The target was a DUF424 domain-containing protein from Candidatus Woesearchaeota.

Target sequence: MRLTKKELPGKRLLVTAIDAALAGRSFEEDDKVLDFSAGFFAGADATPDEIIAAVKLAHHAIVAGEKTIALVEEKIGLSSVKKIDGIPYAILVEA

Starting nanobody, numbered sequentially along the chain: DVQLVESGGGLVQPGGSLRLSCAASGRTISTYGMGWFRQAPGKAREFVVAINWYGETHDAVSLEGRFTISRDNAKNTVYLQINSLRPEDTAVYYCASGAIPFDDDGAAVRVLEYWGQGTLVTVSS

Predicted structure:
Amino acid sequence: MRLTKKELPGKRLLVTAIDAALAGRSFEEDDKVLDFSAGFFAGADATPDEIIAAVKLAHHAIVAGEKTIALVEEKIGLSSVKKIDGIPYAILVEA
Amino acid sequence: DVQLVESGGGLVQPGGSLRLSCAASGRTISTYGMGWFRQAPGKAREFVVAINWYGETHDAVSLEGRFTISRDNAKNTVYLQINSLRPEDTAVYYCASGAIPFDDDGAAVRVLEYWGQGTLVTVSS
């Protein structure tokens, strides 16, 4: 699994966590897009514990892929998981 | 159900200005990325400008800053201000919503989930 963390203005944290197989790829279904081709999603290999720790701290997170979604659903819970081109994803926003 | 409804398109003269609106329902726009795209006849849909959930904006460099996005969270609406209109700006303009993280290289728009129906802007002399 690949993890990217970016600190935004005001000490806000943006996290992306995706299955390693998705890095560098783009997916389209009808007009909907999942685009992981940018270097932002290259990330670093991360353990399940590192993924969960980062997502819990995130002000905004994008999680994608069967393995990553299953992990986050089990340890944190997800309110909505959607699919584009068969790829499961969720956008997590701080309430 | 998330719905995006564009309005404000029409016929304008070169050099003119136009403001488009995108009213959203079923999603609070202040917590998601919002963007404007356009599609000219016979061309692929292209990125115009976006605003992320914390209010940072990113526009297509080729458009020379003539396109500005803004939002009104109380009305759950985003706007596109188009200035110094040119005939090549003739297109159907679409509002979209999703996740729009910017990285250090200025890359934008990574998840596009919902699209409006589009509004036509025609620029003619």

The structures and binding effects described here, however plausible, were computed rather than measured.

The effect of the first variant, L112V/Y114K, was a predicted reduction in binding. Both edits fell in the binder's CDR3. Like the leucine before it, Val112 rested against the target's Val33 and made a backbone-to-backbone hydrogen bond with it. Tyr114 had hydrogen-bonded to the target's Lys82, whereas Lys114 found no lasting partner. The lost bond and the added positive charge near a lysine may have hurt, though the smaller valine could also have contributed.

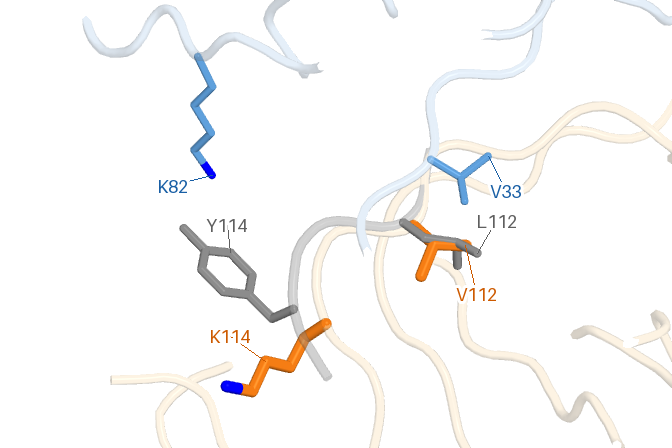
L112V/Y114K with the target's Val33 and Lys82, showing old side chains in gray, new ones in orange and target residues in blue. Only one of the repeated predictions is pictured each time, with dashes for its possible hydrogen bonds; the text follows the consensus of the predictions, so the two can differ.

Following A99D, also in CDR3, the binder was predicted to bind about as strongly as before. Ala99 had touched the target's Ile62 and Ile91. The aspartate kept Ile91, let go of Ile62 and formed a hydrogen bond to the target's His60. That bond may only have repaid the cost of putting a charge beside hydrophobic side chains, and the starting sequence remained the working design.

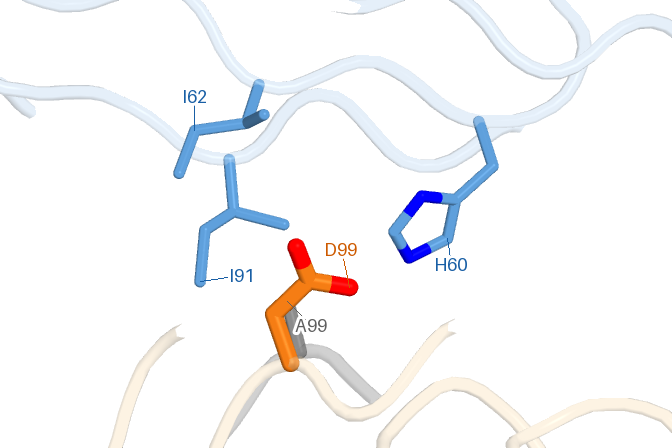
A99D with the target's His60, Ile62 and Ile91.

D103I/E113V, applied to CDR3, yielded a far looser binder in the prediction, with no reliable placement on the target. The binder's Asp103 had lain against the target's Phe40. Its Glu113 had formed a salt bridge with the target's Lys82 while both hydrogen-bonding to and leaning on Tyr89. Valine can make neither polar interaction, which made position 113 the likelier culprit, although the edits were not tested apart.

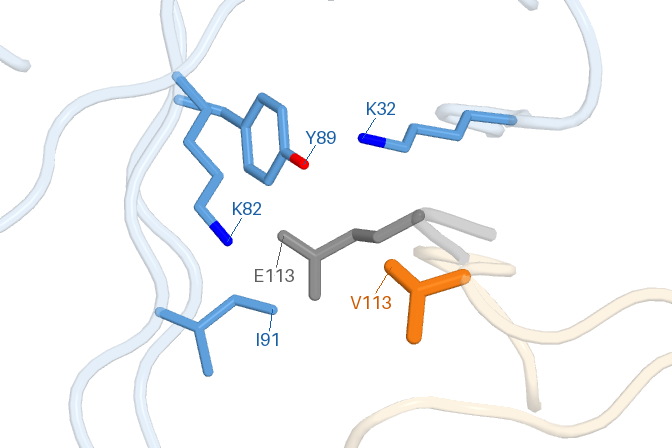
E113V with the target's Lys32, Lys82, Tyr89 and Ile91.

Y54H/L112Q was expected to be highly detrimental to binding, and it too left the binder's position uncertain. Tyr54, in CDR2, had covered the target's Leu8, just as Leu112 had covered the target's Val33. Histidine and glutamine are more polar than the residues they replaced, so either could have weakened a hydrophobic contact.

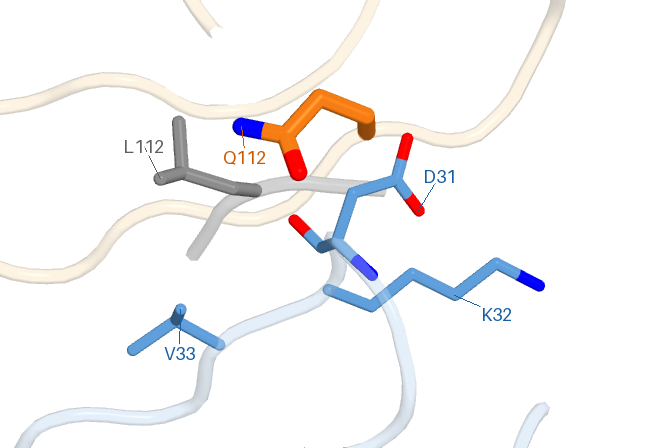
L112Q with the target's Asp31, Lys32 and Val33.

Bearing W53T/L112R, the binder was predicted to bind much less strongly, and no trustworthy complex emerged. The broad ring of Trp53 in CDR2 had spanned the target's Leu8, Leu14 and His60, a surface that threonine is too small to cover. Arginine, meanwhile, put a charge where leucine had met the target's Val33. Either change might have been enough.

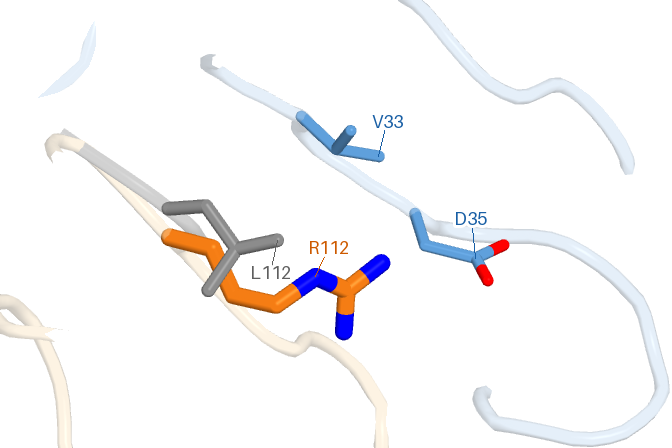
L112R with the target's Val33 and Asp35.

After R27L/Y114R, the binder likely bound far more loosely, again without a dependable pose. Arg27 in CDR1 had sat close to the like-charged Lys82 of the target, so removing it might have relieved some repulsion. However, the second edit replaced the tyrosine that hydrogen-bonded to that same lysine with a new positive charge, which could have outweighed any relief.

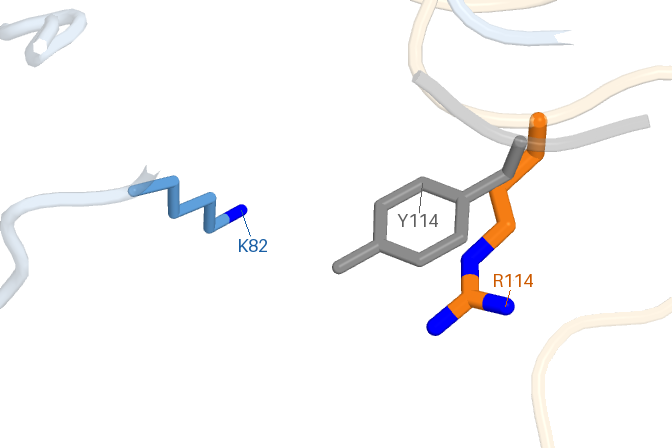
Y114R with the target's Lys82.

The computed effect of L112Y/E113D was a large drop in binding, and the model could not settle on a complex. Aspartate kept the charge of Glu113 but is one carbon shorter, perhaps too short to reach the target's Lys82 and Tyr89 together. Next door, tyrosine put a bulky ring where the binder's backbone had paired with the target's Val33, so length and bulk were both suspects.

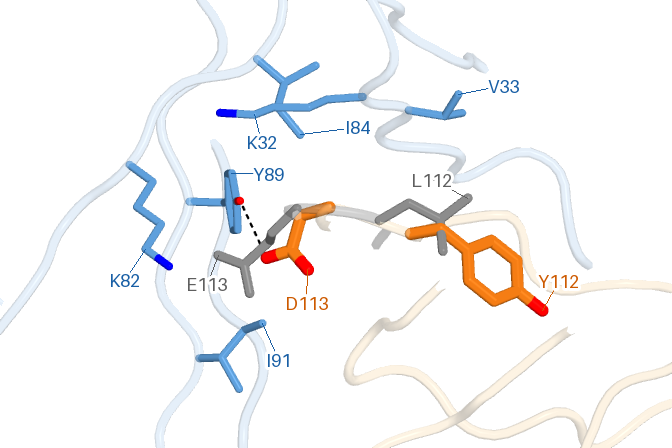
L112Y/E113D with the target's Lys32, Val33, Lys82, Ile84, Tyr89 and Ile91.

Following T31D/L112Y, predicted binding was much weaker, with no convincing pose. The binder's Thr31, in CDR1, had touched the target's Val93, an unpromising neighbor for a charged aspartate. Tyr112 had now appeared in two sharply weakened variants, which suggested that it fitted poorly against the target's Val33, though it was never tried alone.

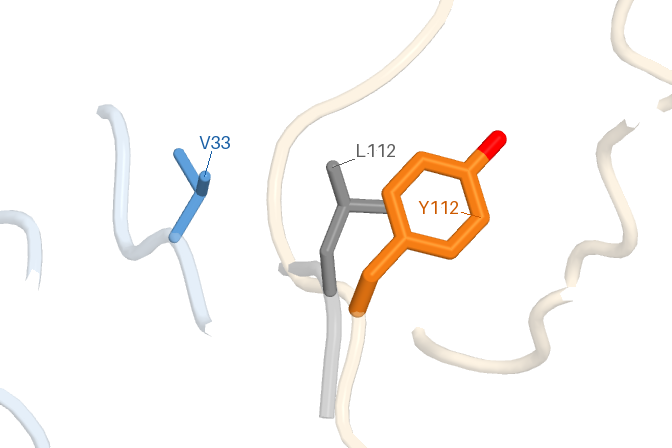
L112Y with the target's Val33.

Y32I/E113W yielded a far looser modelled binder that could not be placed with confidence. Isoleucine removed the CDR1 aromatic ring that had rested on the target's Ile91. Tryptophan removed the carboxylate that had engaged the target's Lys82 and Tyr89, and added considerable bulk. Every replacement of Glu113 had come with a steep predicted loss, although always alongside another edit.

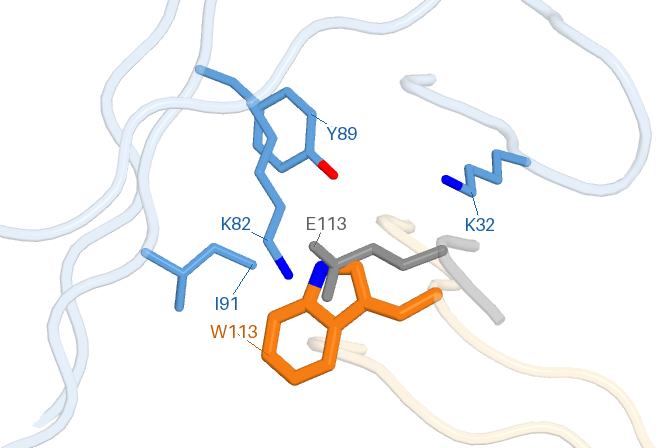
E113W with the target's Lys32, Lys82, Tyr89 and Ile91.

V111I, in CDR3, was predicted to benefit binding. Valine had nestled among the target's Leu34, Tyr89 and Ile91, and isoleucine touched the same residues. Its extra carbon probably filled this hydrophobic hollow more completely while preserving the branched shape of valine. With only one edit, the gain could be assigned to this position, and the variant became the working design.

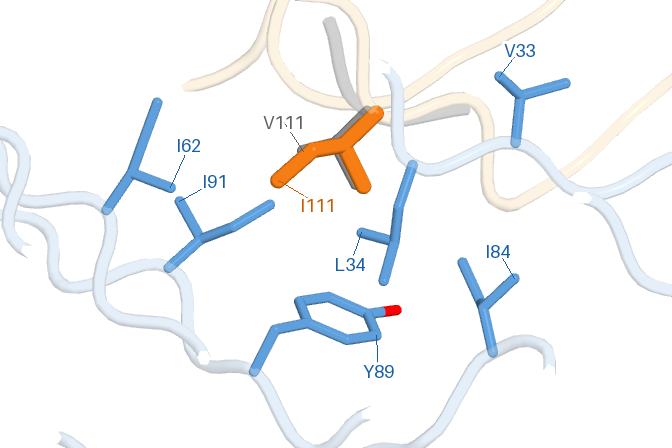
V111I with the target's Val33, Leu34, Ile62, Ile84, Tyr89 and Ile91.

Bearing F102V/R110H in CDR3, the binder was expected to bind with roughly unchanged strength. Phe102 had made a hydrogen bond involving the backbone with the target's Lys6, while Val102 lay against Lys6 and Leu8. His110 kept the arginine's backbone pairing with the target's Asp35, but exchanged the salt bridge for a hydrogen bond to that residue's backbone and a contact with Phe41.

Elsewhere, the binder's Trp53, Pro101 and Asp103 lost touch with the target's Leu14, Ile62 and Phe40, respectively. Gains and losses apparently cancelled, and neither edit was kept.

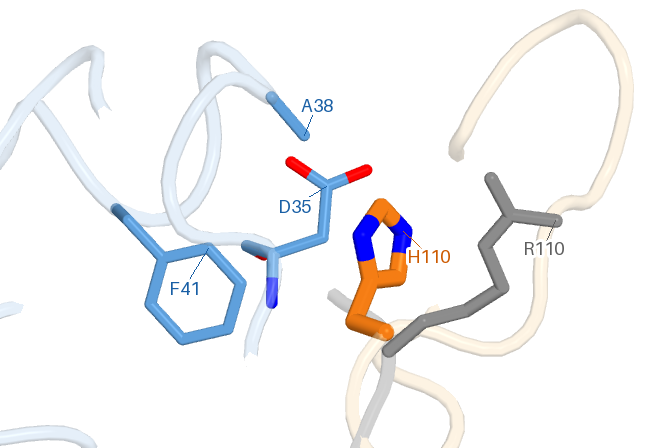
R110H with the target's Asp35, Ala38 and Phe41.

After R27M/D103Y, the modelled binder held the target more loosely. Methionine removed the positive charge near the target's Lys82 but made no stable contact of its own. Tyr103 sat against the target's Phe40, as the aspartate had, while the binder's Tyr32 slipped away from the target's Ile91. Neither easing a repulsion nor pairing aromatic rings brought a net benefit here, possibly because of that lost contact.

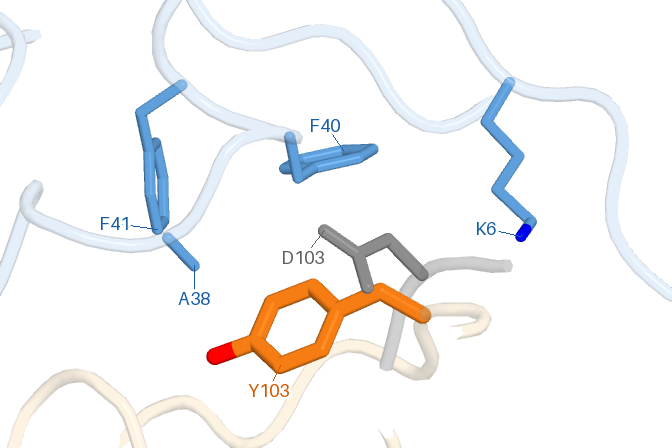
D103Y with the target's Lys6, Ala38, Phe40 and Phe41.

The predicted effect of F102L/L112I, judged against the working design, was an improvement. Leu102 leaned on the target's Lys6 in place of the earlier hydrogen bond, and the binder's Asp103 lost its contact with the target's Phe40. Ile112 preserved both the backbone bond and the packing with the target's Val33. The contacts offered no clear reason for the gain, though isoleucine may simply have fitted better. Both edits were carried forward.

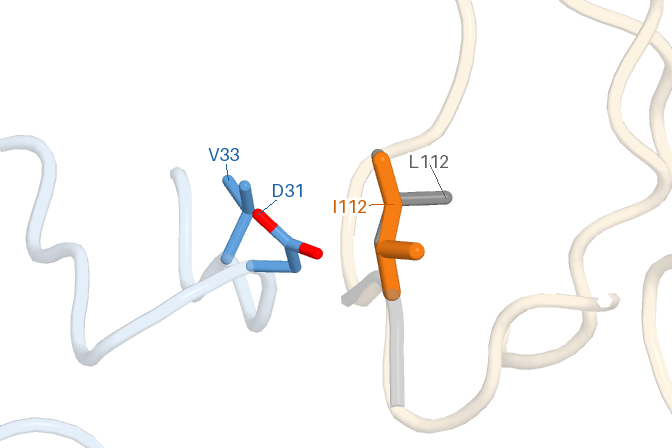
L112I with the target's Asp31 and Val33.

Following A99D/V109L, the binder was predicted to bind more strongly. Ala99 had by now only grazed the target's Ile62 and Ile91, whereas Asp99 pressed against both and against His60, with which it also formed a hydrogen bond. Position 109, also in CDR3, had no persistent target contact as either valine or leucine.

A99D alone had been neutral earlier, so the gain might have reflected the changed surroundings, an indirect effect of Leu109 on the loop, or both. The pair joined the working design.

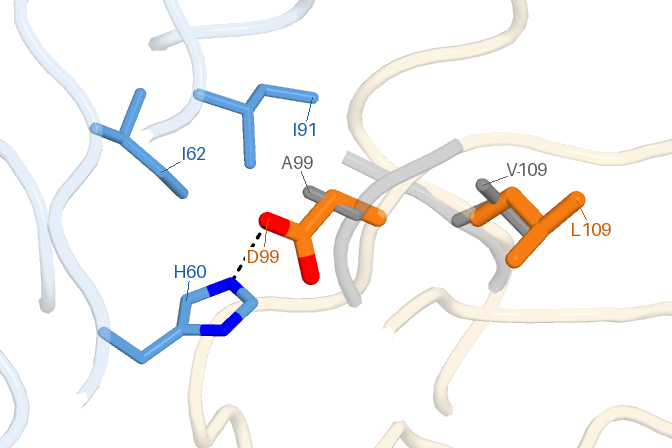
A99D/V109L with the target's His60, Ile62 and Ile91.

I112L, applied alone, yielded a much looser binder in the prediction. The restored leucine made the same backbone bond and side-chain contact with the target's Val33, so the contacts did not explain the drop. Still, this variant isolated position 112 and showed a strong computed preference for isoleucine in this setting. Isoleucine branches close to the backbone and favors extended conformations, so it may have steadied the pairing with the target's strand. Ile112 stayed.

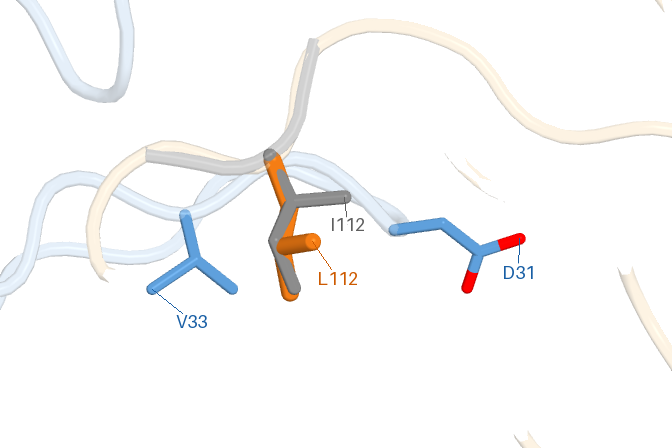
I112L with the target's Asp31 and Val33.

P101S/A107G, both in CDR3, was expected to be beneficial for binding. Pro101 had rested on the target's Phe40 and Phe41, yet neither Ser101 nor position 107, before or after the edit, held a steady contact.

The gains appeared elsewhere. The binder's Trp53 reached the target's Arg12 and hydrogen-bonded to His60, and the binder's Ile100 met the target's Leu14. In exchange, Leu102 left the target's Lys6, and Arg110 stopped packing against the target's Asp35. Serine and glycine allow more backbone freedom than proline and alanine, which may have let the loop settle differently. Both edits were retained.

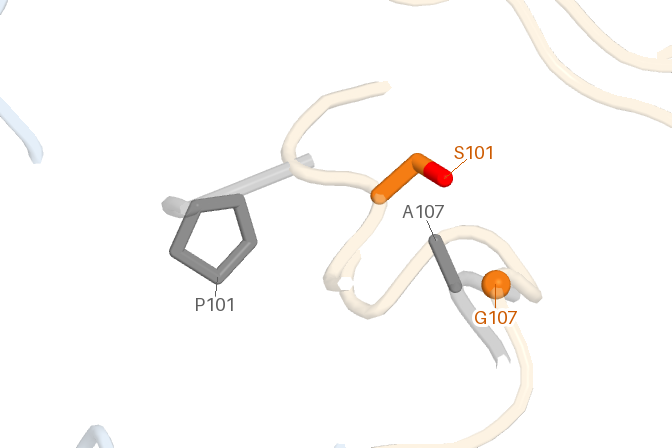
P101S/A107G with the previous binder laid onto the new pose and no target residue close enough to be drawn.

Bearing Y32D/I112L, the binder was predicted to bind far less strongly. Tyr32 had covered the target's Ile91 and Val93, and the short, charged aspartate engaged neither. Leu112 again kept its contacts with the target's Val33, and the binder's Ile111 picked up the target's Tyr89. Because I112L had already caused a large predicted loss alone, the cost of removing the tyrosine remained unclear.

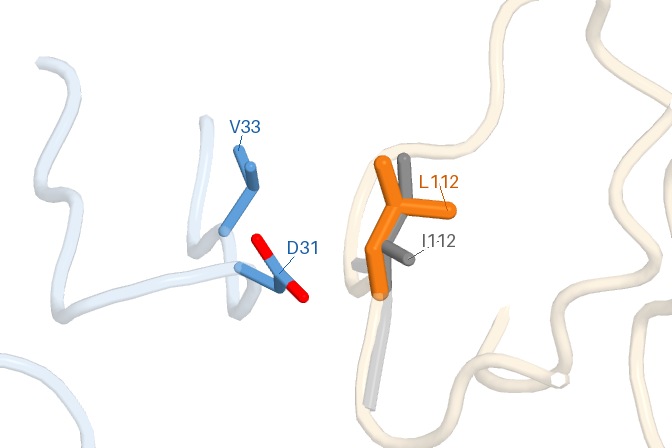
I112L with the target's Asp31 and Val33.

After I111W/Y114H, the binder likely bound much more loosely. Ile111 had sat among the target's Leu34, Ile62 and Ile91. Tryptophan gave up Ile91 but added Phe36, Phe41 and Tyr89. His114 made no lasting contact, though the tyrosine had by then only brushed the target's Lys82.

The binder's Arg110 regained its packing on the target's Asp35, but Tyr32 lost the target's Ile91 and Val93, and Trp53 lost Arg12. One reading is that the large ring overfilled the hollow and shifted the other loops, although a share for His114 could not be excluded.

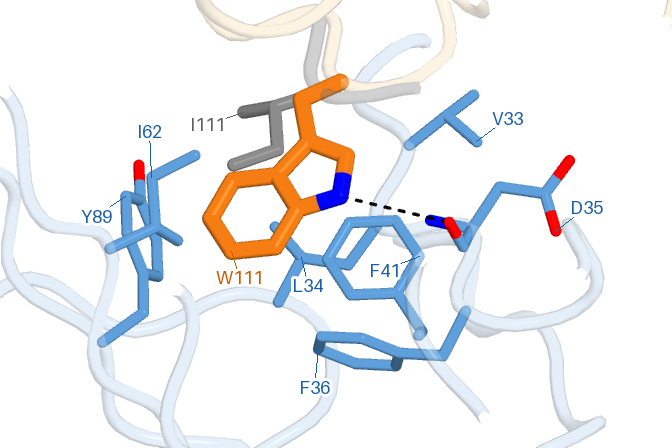
I111W with the target's Val33, Leu34, Asp35, Phe36, Phe41, Ile62 and Tyr89.

The computed effect of R110F was a reduction in binding. Phenylalanine kept the backbone bond to the target's Asp35 and the contact with Phe41, and it also touched Ala38. It could not form the arginine's salt bridge with Asp35, and the added packing apparently fell short of replacing it. The earlier neutral variant with His110 had also lacked that bridge but gained a hydrogen bond, so a polar side chain may be what mattered. Arg110 was kept.

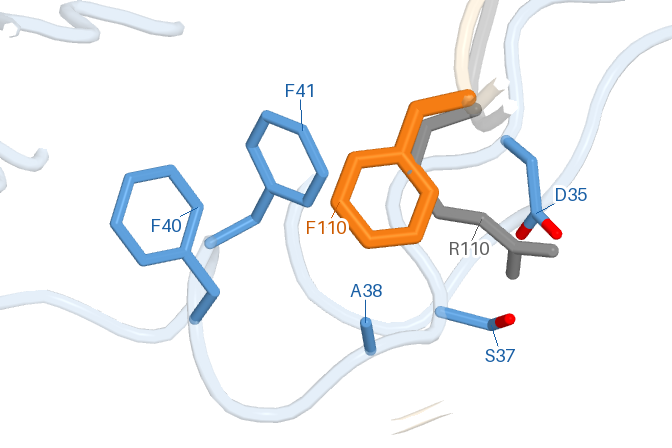
R110F with the target's Asp35, Ser37, Ala38, Phe40 and Phe41.

The best design overall carried A99D/P101S/F102L/A107G/V109L/V111I/L112I. It was predicted to bind far better than the starting nanobody, with a confidently modelled interface.

Final sequence: DVQLVESGGGLVQPGGSLRLSCAASGRTISTYGMGWFRQAPGKAREFVVAINWYGETHDAVSLEGRFTISRDNAKNTVYLQINSLRPEDTAVYYCASGDISLDDDGGALRIIEYWGQGTLVTVSS

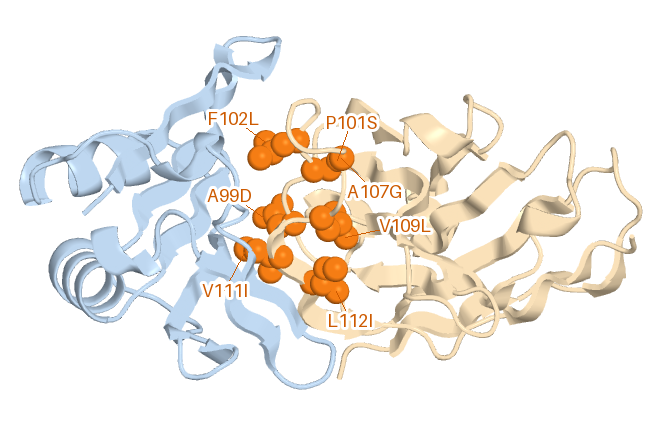
The whole final complex, with the target in pale blue, the binder in pale orange and the side chains that differ from the start as orange spheres.

For this target, the predictions favored a CDR3 whose backbone paired with the target's Val33 and Asp35 through binder positions 112 and 110. The clearest side-chain preferences were isoleucine at 111, filling the hollow formed by the target's Leu34, Ile62 and Ile91, and isoleucine at 112, lying against Val33. Polar anchors flanked them: Arg110 paired with the target's Asp35, and Glu113 with Lys82 and Tyr89.

Aromatic residues supported this core, with the binder's Tyr32 on the target's Ile91 and Val93, Trp53 on Leu8, Arg12 and His60, Tyr54 on Leu8, and framework Trp115 on Asp31. Within CDR3, Asp99 hydrogen-bonded to the target's His60, while hydrophobic Ile100 covered Leu14 and Ile62, and Leu102 met Phe40. Serine at 101 and glycine at 107 were favored as a pair, perhaps for their flexibility.

The predictions argued against leucine at 112 and phenylalanine at 110. With less certainty, because the edits came in pairs, they also disfavored large rings at 111 or 112, polar or charged residues at 112, any replacement of Glu113, positive charge at 114, and smaller side chains in place of the CDR1 and CDR2 aromatics.